# Mutating a nanobody against a Eubacteriales ferredoxin

The target is ferredoxin from Eubacteriales.

Target sequence: MKTLAELAEIREKNKNKIALRHGLNNIRIVVGMGTCGIAAGARDVLGTFVDEINGTDLIETVTVTQSGCMGDCENEPVVQIIMPEKETVTYVHMNADKAKEVVSQHIKGGCPVAEYMKK

Starting nanobody sequence: QVQLQESGGGLVQAGGSLRLSCAASGNIFSILIMGWYRQAPGKERELVAGITLRGRTRYADSVKGRFTISRDNAKNTVYLQMNSLKPEDTAVYYCAVDFRVRGYGGGEYEYWGQGTQVTVSS

Computed backbone of the complex, before any changes:
Amino acid sequence: MKTLAELAEIREKNKNKIALRHGLNNIRIVVGMGTCGIAAGARDVLGTFVDEINGTDLIETVTVTQSGCMGDCENEPVVQIIMPEKETVTYVHMNADKAKEVVSQHIKGGCPVAEYMKK
Amino acid sequence: QVQLQESGGGLVQAGGSLRLSCAASGNIFSILIMGWYRQAPGKERELVAGITLRGRTRYADSVKGRFTISRDNAKNTVYLQMNSLKPEDTAVYYCAVDFRVRGYGGGEYEYWGQGTQVTVSS
Repeated sequence: MKTLAELAEIREKNKNKIALRHGLNNIRIVVGMGTCGIAAGARDVLGTFVDEINGTDLIETVTVTQSGCMGDCENEPVVQIIMPEKETVTYVHMNADKAKEVVSQHIKGGCPVAEYMKK
Repeated sequence: QVQLQESGGGLVQAGGSLRLSCAASGNIFSILIMGWYRQAPGKERELVAGITLRGRTRYADSVKGRFTISRDNAKNTVYLQMNSLKPEDTAVYYCAVDFRVRGYGGGEYEYWGQGTQVTVSS
């Protein structure tokens, strides 16, 4: 007999698989590449997102892009996660390790990483 | 806006080597992915090799161990070293680059070169 926790895990796993397979979400990861951001390490953040998405199943639903200055130098490197019909999530003071956590928890898991969000 | 200049194609005997290069110009953003595709007569265009901004590589199974992709970010140039060439490697080879990462498996890269012919004689 499956426990309630096991059934909930199976349900969540299937929901994420269906969303990815249907291509219903065009998720955009945008890394700010203004002068301040680059000096703070934005290129490394960008390259980390590229490596985490390119050559994986996520490529079918996730786009990694770069932008010019986002006008928020004190918070750079800045990353925006844009999902259809959801509010844009802005992450600040990003680095390579935090980028990997955002991919795992937010992109794959559907749960924004509240600790890194802009306040 | 972005121009790609390919070089290094030609005629070579089976077992030989060629080095392709492709220089990109005309954009200030980082090129996130670069790749080489090939198309033989009567066949679909296929990925040969790809490389990311930080140097992570991918290869078609048919060329793995024989071909090596590399890039020089200072020159915005991608290279394909092709060793142990076989007649079935004969194709037009295309350089492609993109300033974003998106569904490239059946999708189009943003910018493509004109192609360079590689012919491998038996």

Every structure and binding outcome here comes from computation rather than measurement.

## Trial 1: L to T at position 53, R to V at position 56

The way I see it, these mutations are a large loss for predicted binding. In the starting binder's CDR2, L53 grazes target R43 and G47, while R56 rests against target D51 and hydrogen-bonds to its backbone. The variant cannot be placed reliably. Removing a positive charge beside an aspartate may contribute, but neither mutation is tested alone.

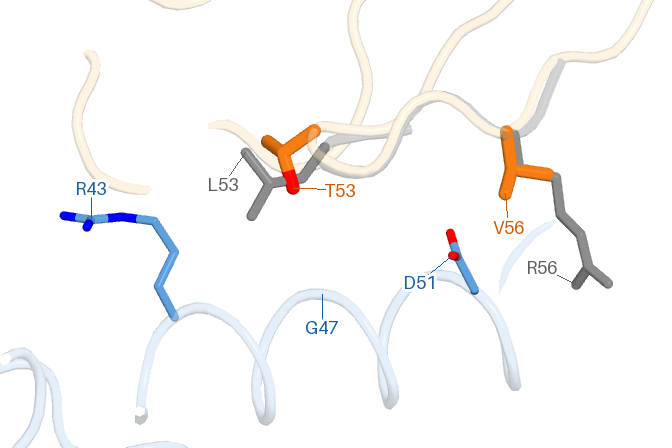
L to T at position 53 and R to V at position 56, overlaid on the earlier pose, with old side chains gray, new ones orange and target R43, G47 and D51 blue. Dashes in these pictures mark polar contacts in a single prediction; a bond that most other predictions lack is treated as absent in the text.

## Trial 2: L to Q at position 53, R to S at position 100

Modelled binding for this variant falls far below that of the current lead, still the starting design. The lead's R100, in CDR3, lies against target T63 and T65, which a short serine may struggle to reach. No dependable pose emerges, however, and the glutamine could also be responsible.

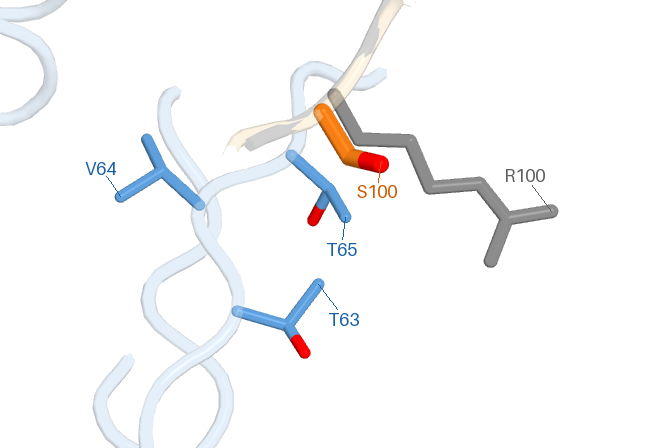
R to S at position 100, overlaid on the earlier pose, with target T63, V64 and T65.

## Trial 3: S to F at position 30, I to A at position 33

The expected effect of this pair is much weaker binding. In CDR1, F30 keeps serine's backbone hydrogen bond to target Q66 and adds packing against target M33 and R43. Binder I33 brushes target V50 and N54, whereas alanine makes no lasting contact. Binder L32 also leaves target V64, and binder R54 loses its salt bridge to target D44.

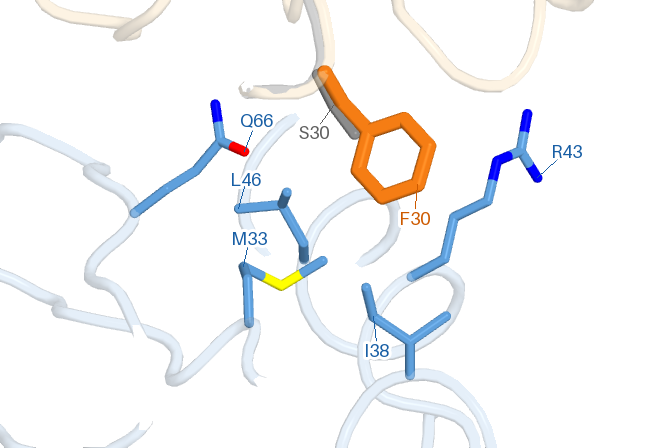
S to F at position 30, in the new pose, with target M33, I38, R43, L46 and Q66.

## Trial 4: S to K at position 30, Y to N at position 104

This variant is predicted to bind far less tightly than the current lead. K30 keeps the backbone bond to target Q66 and leans against that residue. Y104 skims target N54 and I59, and N104 only I59. The binder shifts, separating its F29 from target Q66 and S67 and its L32 from target V50, which may explain the loss.

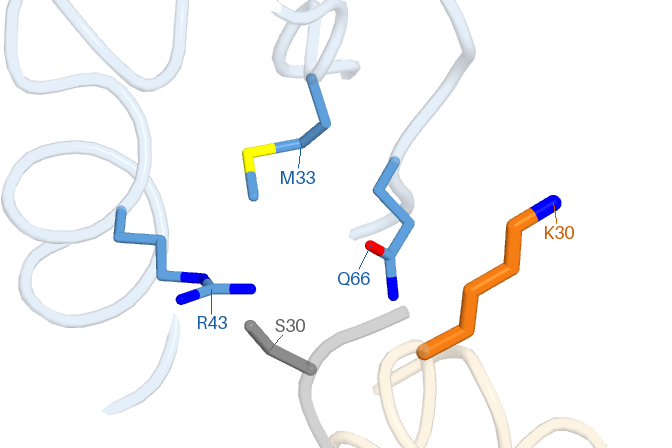
S to K at position 30, with target M33, R43 and Q66.

## Trial 5: L to N at position 32, R to Y at position 100

I read these mutations as a large loss for computed binding. Binder L32 sits against a hydrophobic patch of target L46, V50 and V64, where polar asparagine is probably a poor match. Without a reliable pose, that cost cannot be separated from replacing R100 beside target T63 and T65.

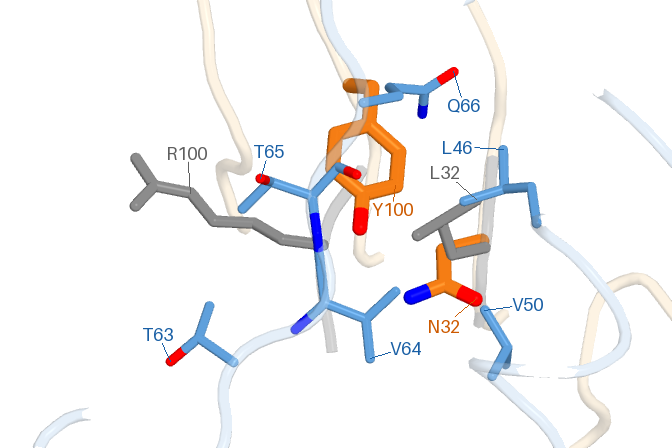
L to N at position 32 and R to Y at position 100, overlaid on the earlier pose, with target L46, V50 and T63 to Q66.

## Trial 6: L to V at position 32, G to L at position 103

When binding is modelled for this pair, the result is a large loss relative to the current lead. The shorter V32 reaches target L46 and V50 but not V64. L103 trades glycine's backbone hydrogen bond with target I59 for packing against target L20, E60 and V62. Binder S30 gains a hydrogen bond to target R43, but the additions apparently do not compensate.

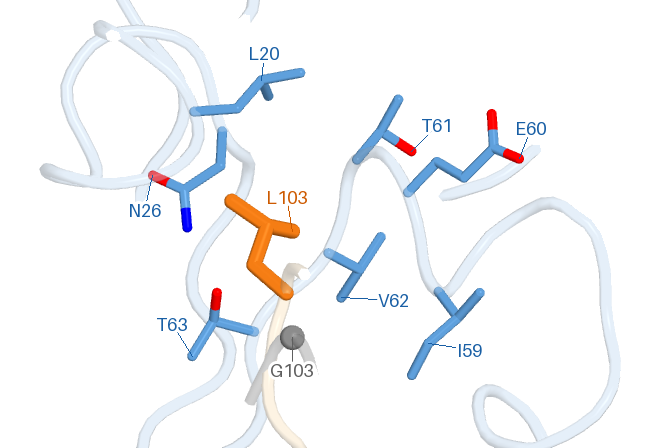
G to L at position 103, with target L20, I59, E60 and V62.

## Trial 7: F to Y at position 29, V to I at position 101

These mutations are expected to leave binding about the same, and neither is kept. Y29 lies against target Q66 and S67, as phenylalanine does. I101 retains contact with target V50 and the backbone bond to V64, exchanging N54 for I59. The pose shifts, parting binder L32 from target V64 and binder T52 from target N54, yet the similar side chains seem tolerated.

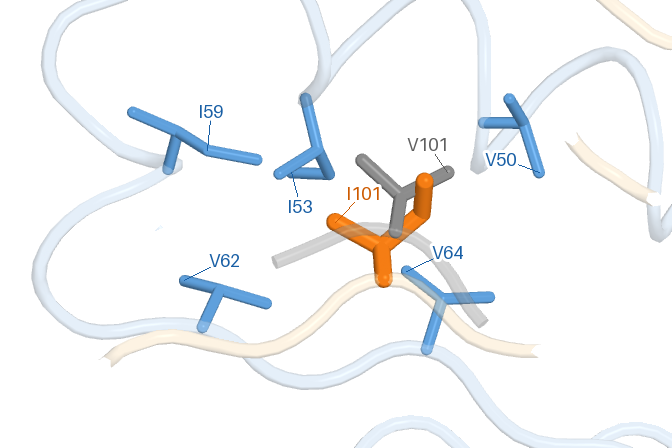
V to I at position 101, in the new pose, with target V50, I59 and V64.

## Trial 8: R to Y at position 56, V to M at position 101

The modelled complex with this variant is far less tight than the current lead's. Y56 touches target D51 but lacks arginine's charge and hydrogen bond. M101 adds target I59 to valine's contacts. Meanwhile binder T52 loses its hold on target V50, D51 and N54, suggesting that the pair disturbs how CDR2 sits.

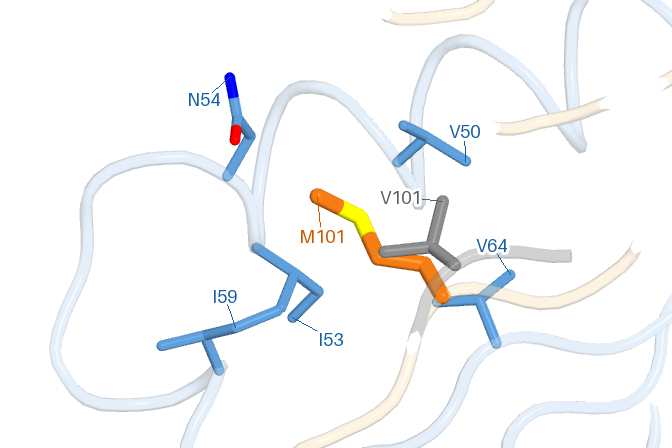
V to M at position 101, with target V50, N54, I59 and V64.

## Trial 9: L to Q at position 32, I to Y at position 33

As I see it, this pair is a large setback for predicted binding. The variant has no trustworthy pose. Glutamine puts an amide where leucine meets the target's hydrophobic patch, and tyrosine adds bulk where isoleucine only grazes target V50 and N54. Either could disrupt the fit.

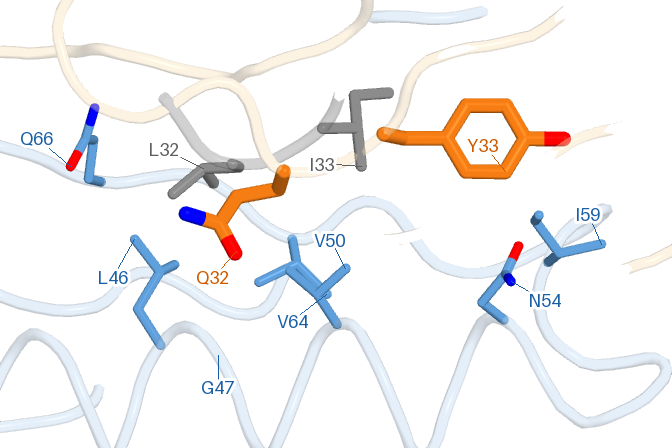
L to Q at position 32 and I to Y at position 33, with target L46, V50, N54 and V64.

## Trial 10: S to F at position 30

Computed binding for this single mutation shows a gain, and the variant becomes the current lead. F30 preserves the backbone bond to target Q66 and adds packing against target M33, R43 and L46. Burying the ring probably outweighs two lost contacts, binder L32 with target V64 and binder R54 with target D44.

Trial 3 differs only by I to A at position 33, so alanine accounts for that loss in the F30 background. A residue with little target contact can still matter, perhaps by supporting its loop.

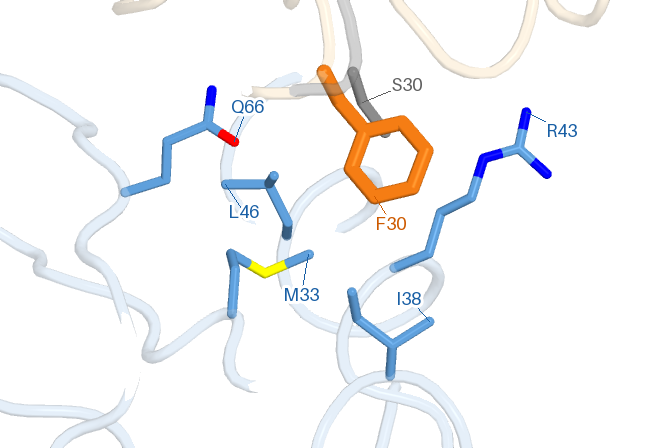
S to F at position 30, with target M33, I38, R43, L46 and Q66.

## Trial 11: F to H at position 99, Y to F at position 104

The predicted effect of these mutations is much weaker binding. H99 keeps the backbone bond to target Q66. In the current lead, Y104 rests against target L20 and R21; F104 instead meets target N54, which binder I33 no longer contacts. That rearrangement may be costly, although binder L32 regains target V64 and binder E108 reaches target K17.

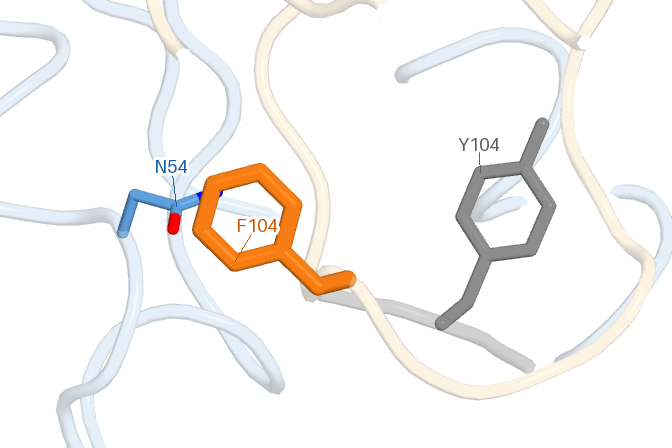
Y to F at position 104, in the new pose, with target N54.

## Trial 12: T to S at position 52

This variant is computed to bind less tightly than the current lead. Serine retains threonine's hydrogen bond to target D51 but loses its packing against target V50. The two differ by one methyl group, suggesting that this site rewards both a hydroxyl and a small nonpolar surface.

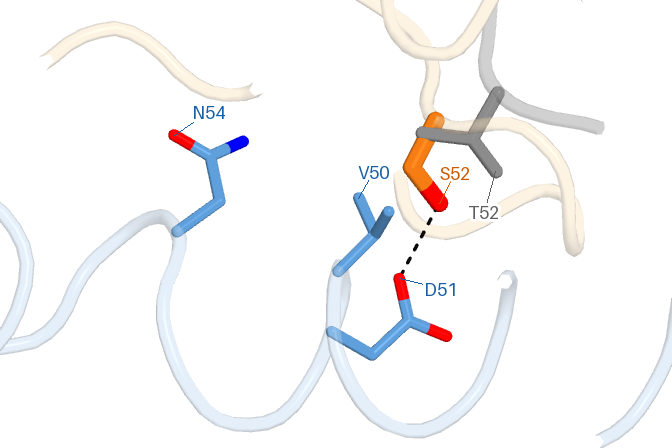
T to S at position 52, with target V50, D51 and N54.

## Trial 13: I to L at position 33, R to K at position 56

To my eye, these mutations are a gain for predicted binding, and both join the current lead. L33 touches target N54, as isoleucine does. K56 stays against target D51 and remains positive but lacks arginine's hydrogen bond, so that bond appears dispensable. The contacts do not explain the improvement.

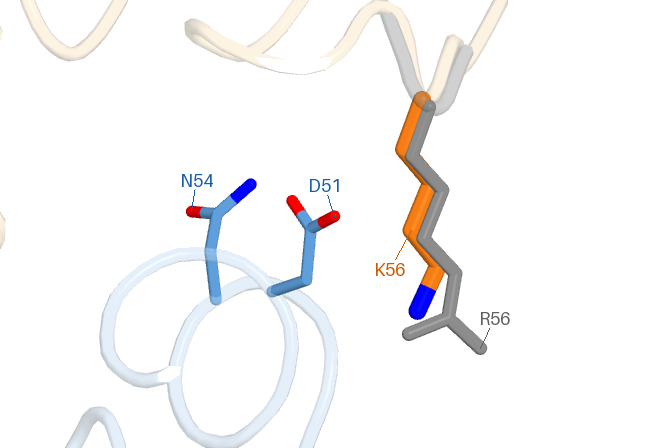
R to K at position 56, with target D51 and N54.

## Trial 14: G to S at position 105

Modelling binding for this mutation gives approximate parity with the current lead, and glycine stays. Neither residue makes lasting contact with the target. Binder R54 recovers its salt bridge to target D44 without evident benefit.

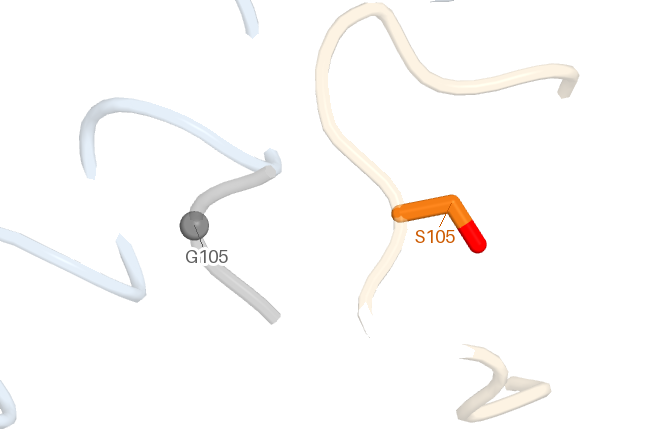
G to S at position 105, in the new pose, with no target residue near enough to draw.

## Trial 15: F to Q at position 29

Binding is expected to be about unchanged by this mutation, which is not kept. F29 covers target Q66, S67 and G68, while glutamine touches only Q66. Binder G103 also loses its backbone bond to target I59. Neither the ring nor that bond seems essential here.

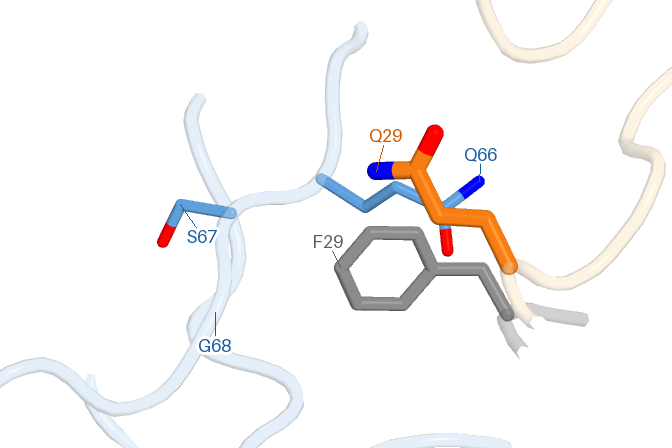
F to Q at position 29, with target Q66, S67 and G68.

## Trial 16: V to P at position 101, G to L at position 105

This variant's predicted complex is far weaker than the current lead's. V101 packs against target V50, N54 and V64 and pairs with the V64 backbone. Proline, lacking an amide hydrogen, loses that bond and merely skims target V62 to V64. Backbone bonds from binder F99 to target Q66 and binder G103 to target I59 also disappear. L105 gains packing and a backbone bond to target N54, and binder R54 regains target D44, but the disrupted strand pairing probably dominates.

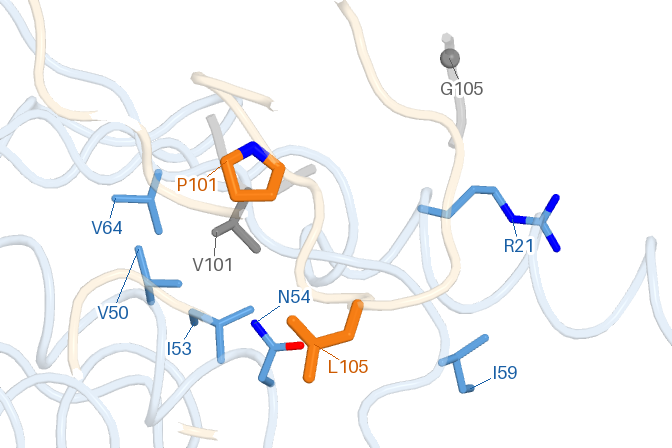
V to P at position 101 and G to L at position 105, with target V50, N54, I59 and V64.

## Trial 17: R to L at position 54, D to S at position 98

I take this pair as a gain for modelled binding, and both mutations are kept. L54 stays against target G47 but gives up arginine's hydrogen bond to target T48. Neither D98 nor S98 steadily touches the target. Binder L53 gains a backbone bond to target R43 and packing against G47, while binder V101 reaches target I59 and binder G103 loses its bond there. Closer seating of CDR2 may explain the gain, though neither mutation is isolated.

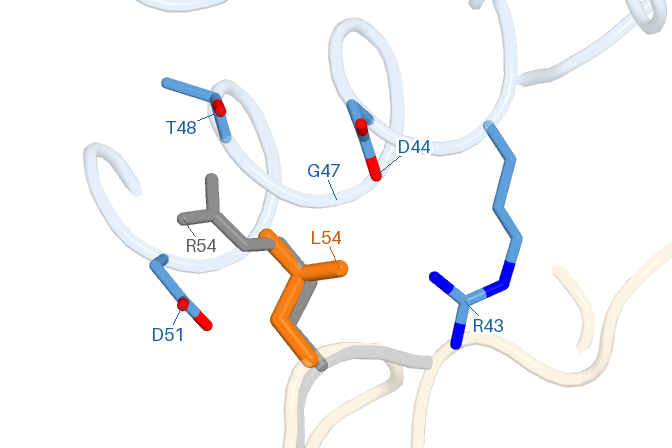
R to L at position 54, with target R43, D44, G47, T48 and D51.

## The resulting design

The best design has this sequence: QVQLQESGGGLVQAGGSLRLSCAASGNIFFILLMGWYRQAPGKERELVAGITLLGKTRYADSVKGRFTISRDNAKNTVYLQMNSLKPEDTAVYYCAVSFRVRGYGGGEYEYWGQGTQVTVSS

It carries F30, L33, L54, K56 and S98. Its interface is confidently modelled, and its predicted binding is far better than the starting design's.

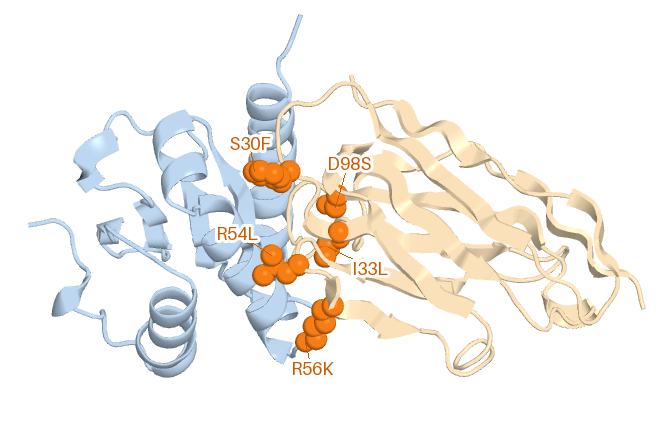
The final complex, with the target pale blue, the binder pale orange and the mutated side chains as orange spheres.

## What this target wants from a binder

The predictions favor hydrophobic packing combined with backbone hydrogen bonds along a target strand. Phenylalanine at binder position 30 covers target M33, I38, R43 and L46, and leucine at 32 covers target L46 and V50. Valine at 101, or possibly isoleucine, meets target V50, I59 and V64. Backbone bonds join binder 101 to target V64, and binder 30 and 99 to target Q66.

Along the target helix, the predictions favor binder T52 for its hydroxyl and methyl, a sizeable aliphatic residue at 33, and probably a positive residue at 56 beside target D51. Binder L53 and L54 lie over target G47, although L54's benefit is seen only alongside S98.

They disfavor alanine at binder position 33 and serine at 52. Paired mutations also caution against polar or shorter residues at 32, proline at 101, and replacing L53, R100 or Y104.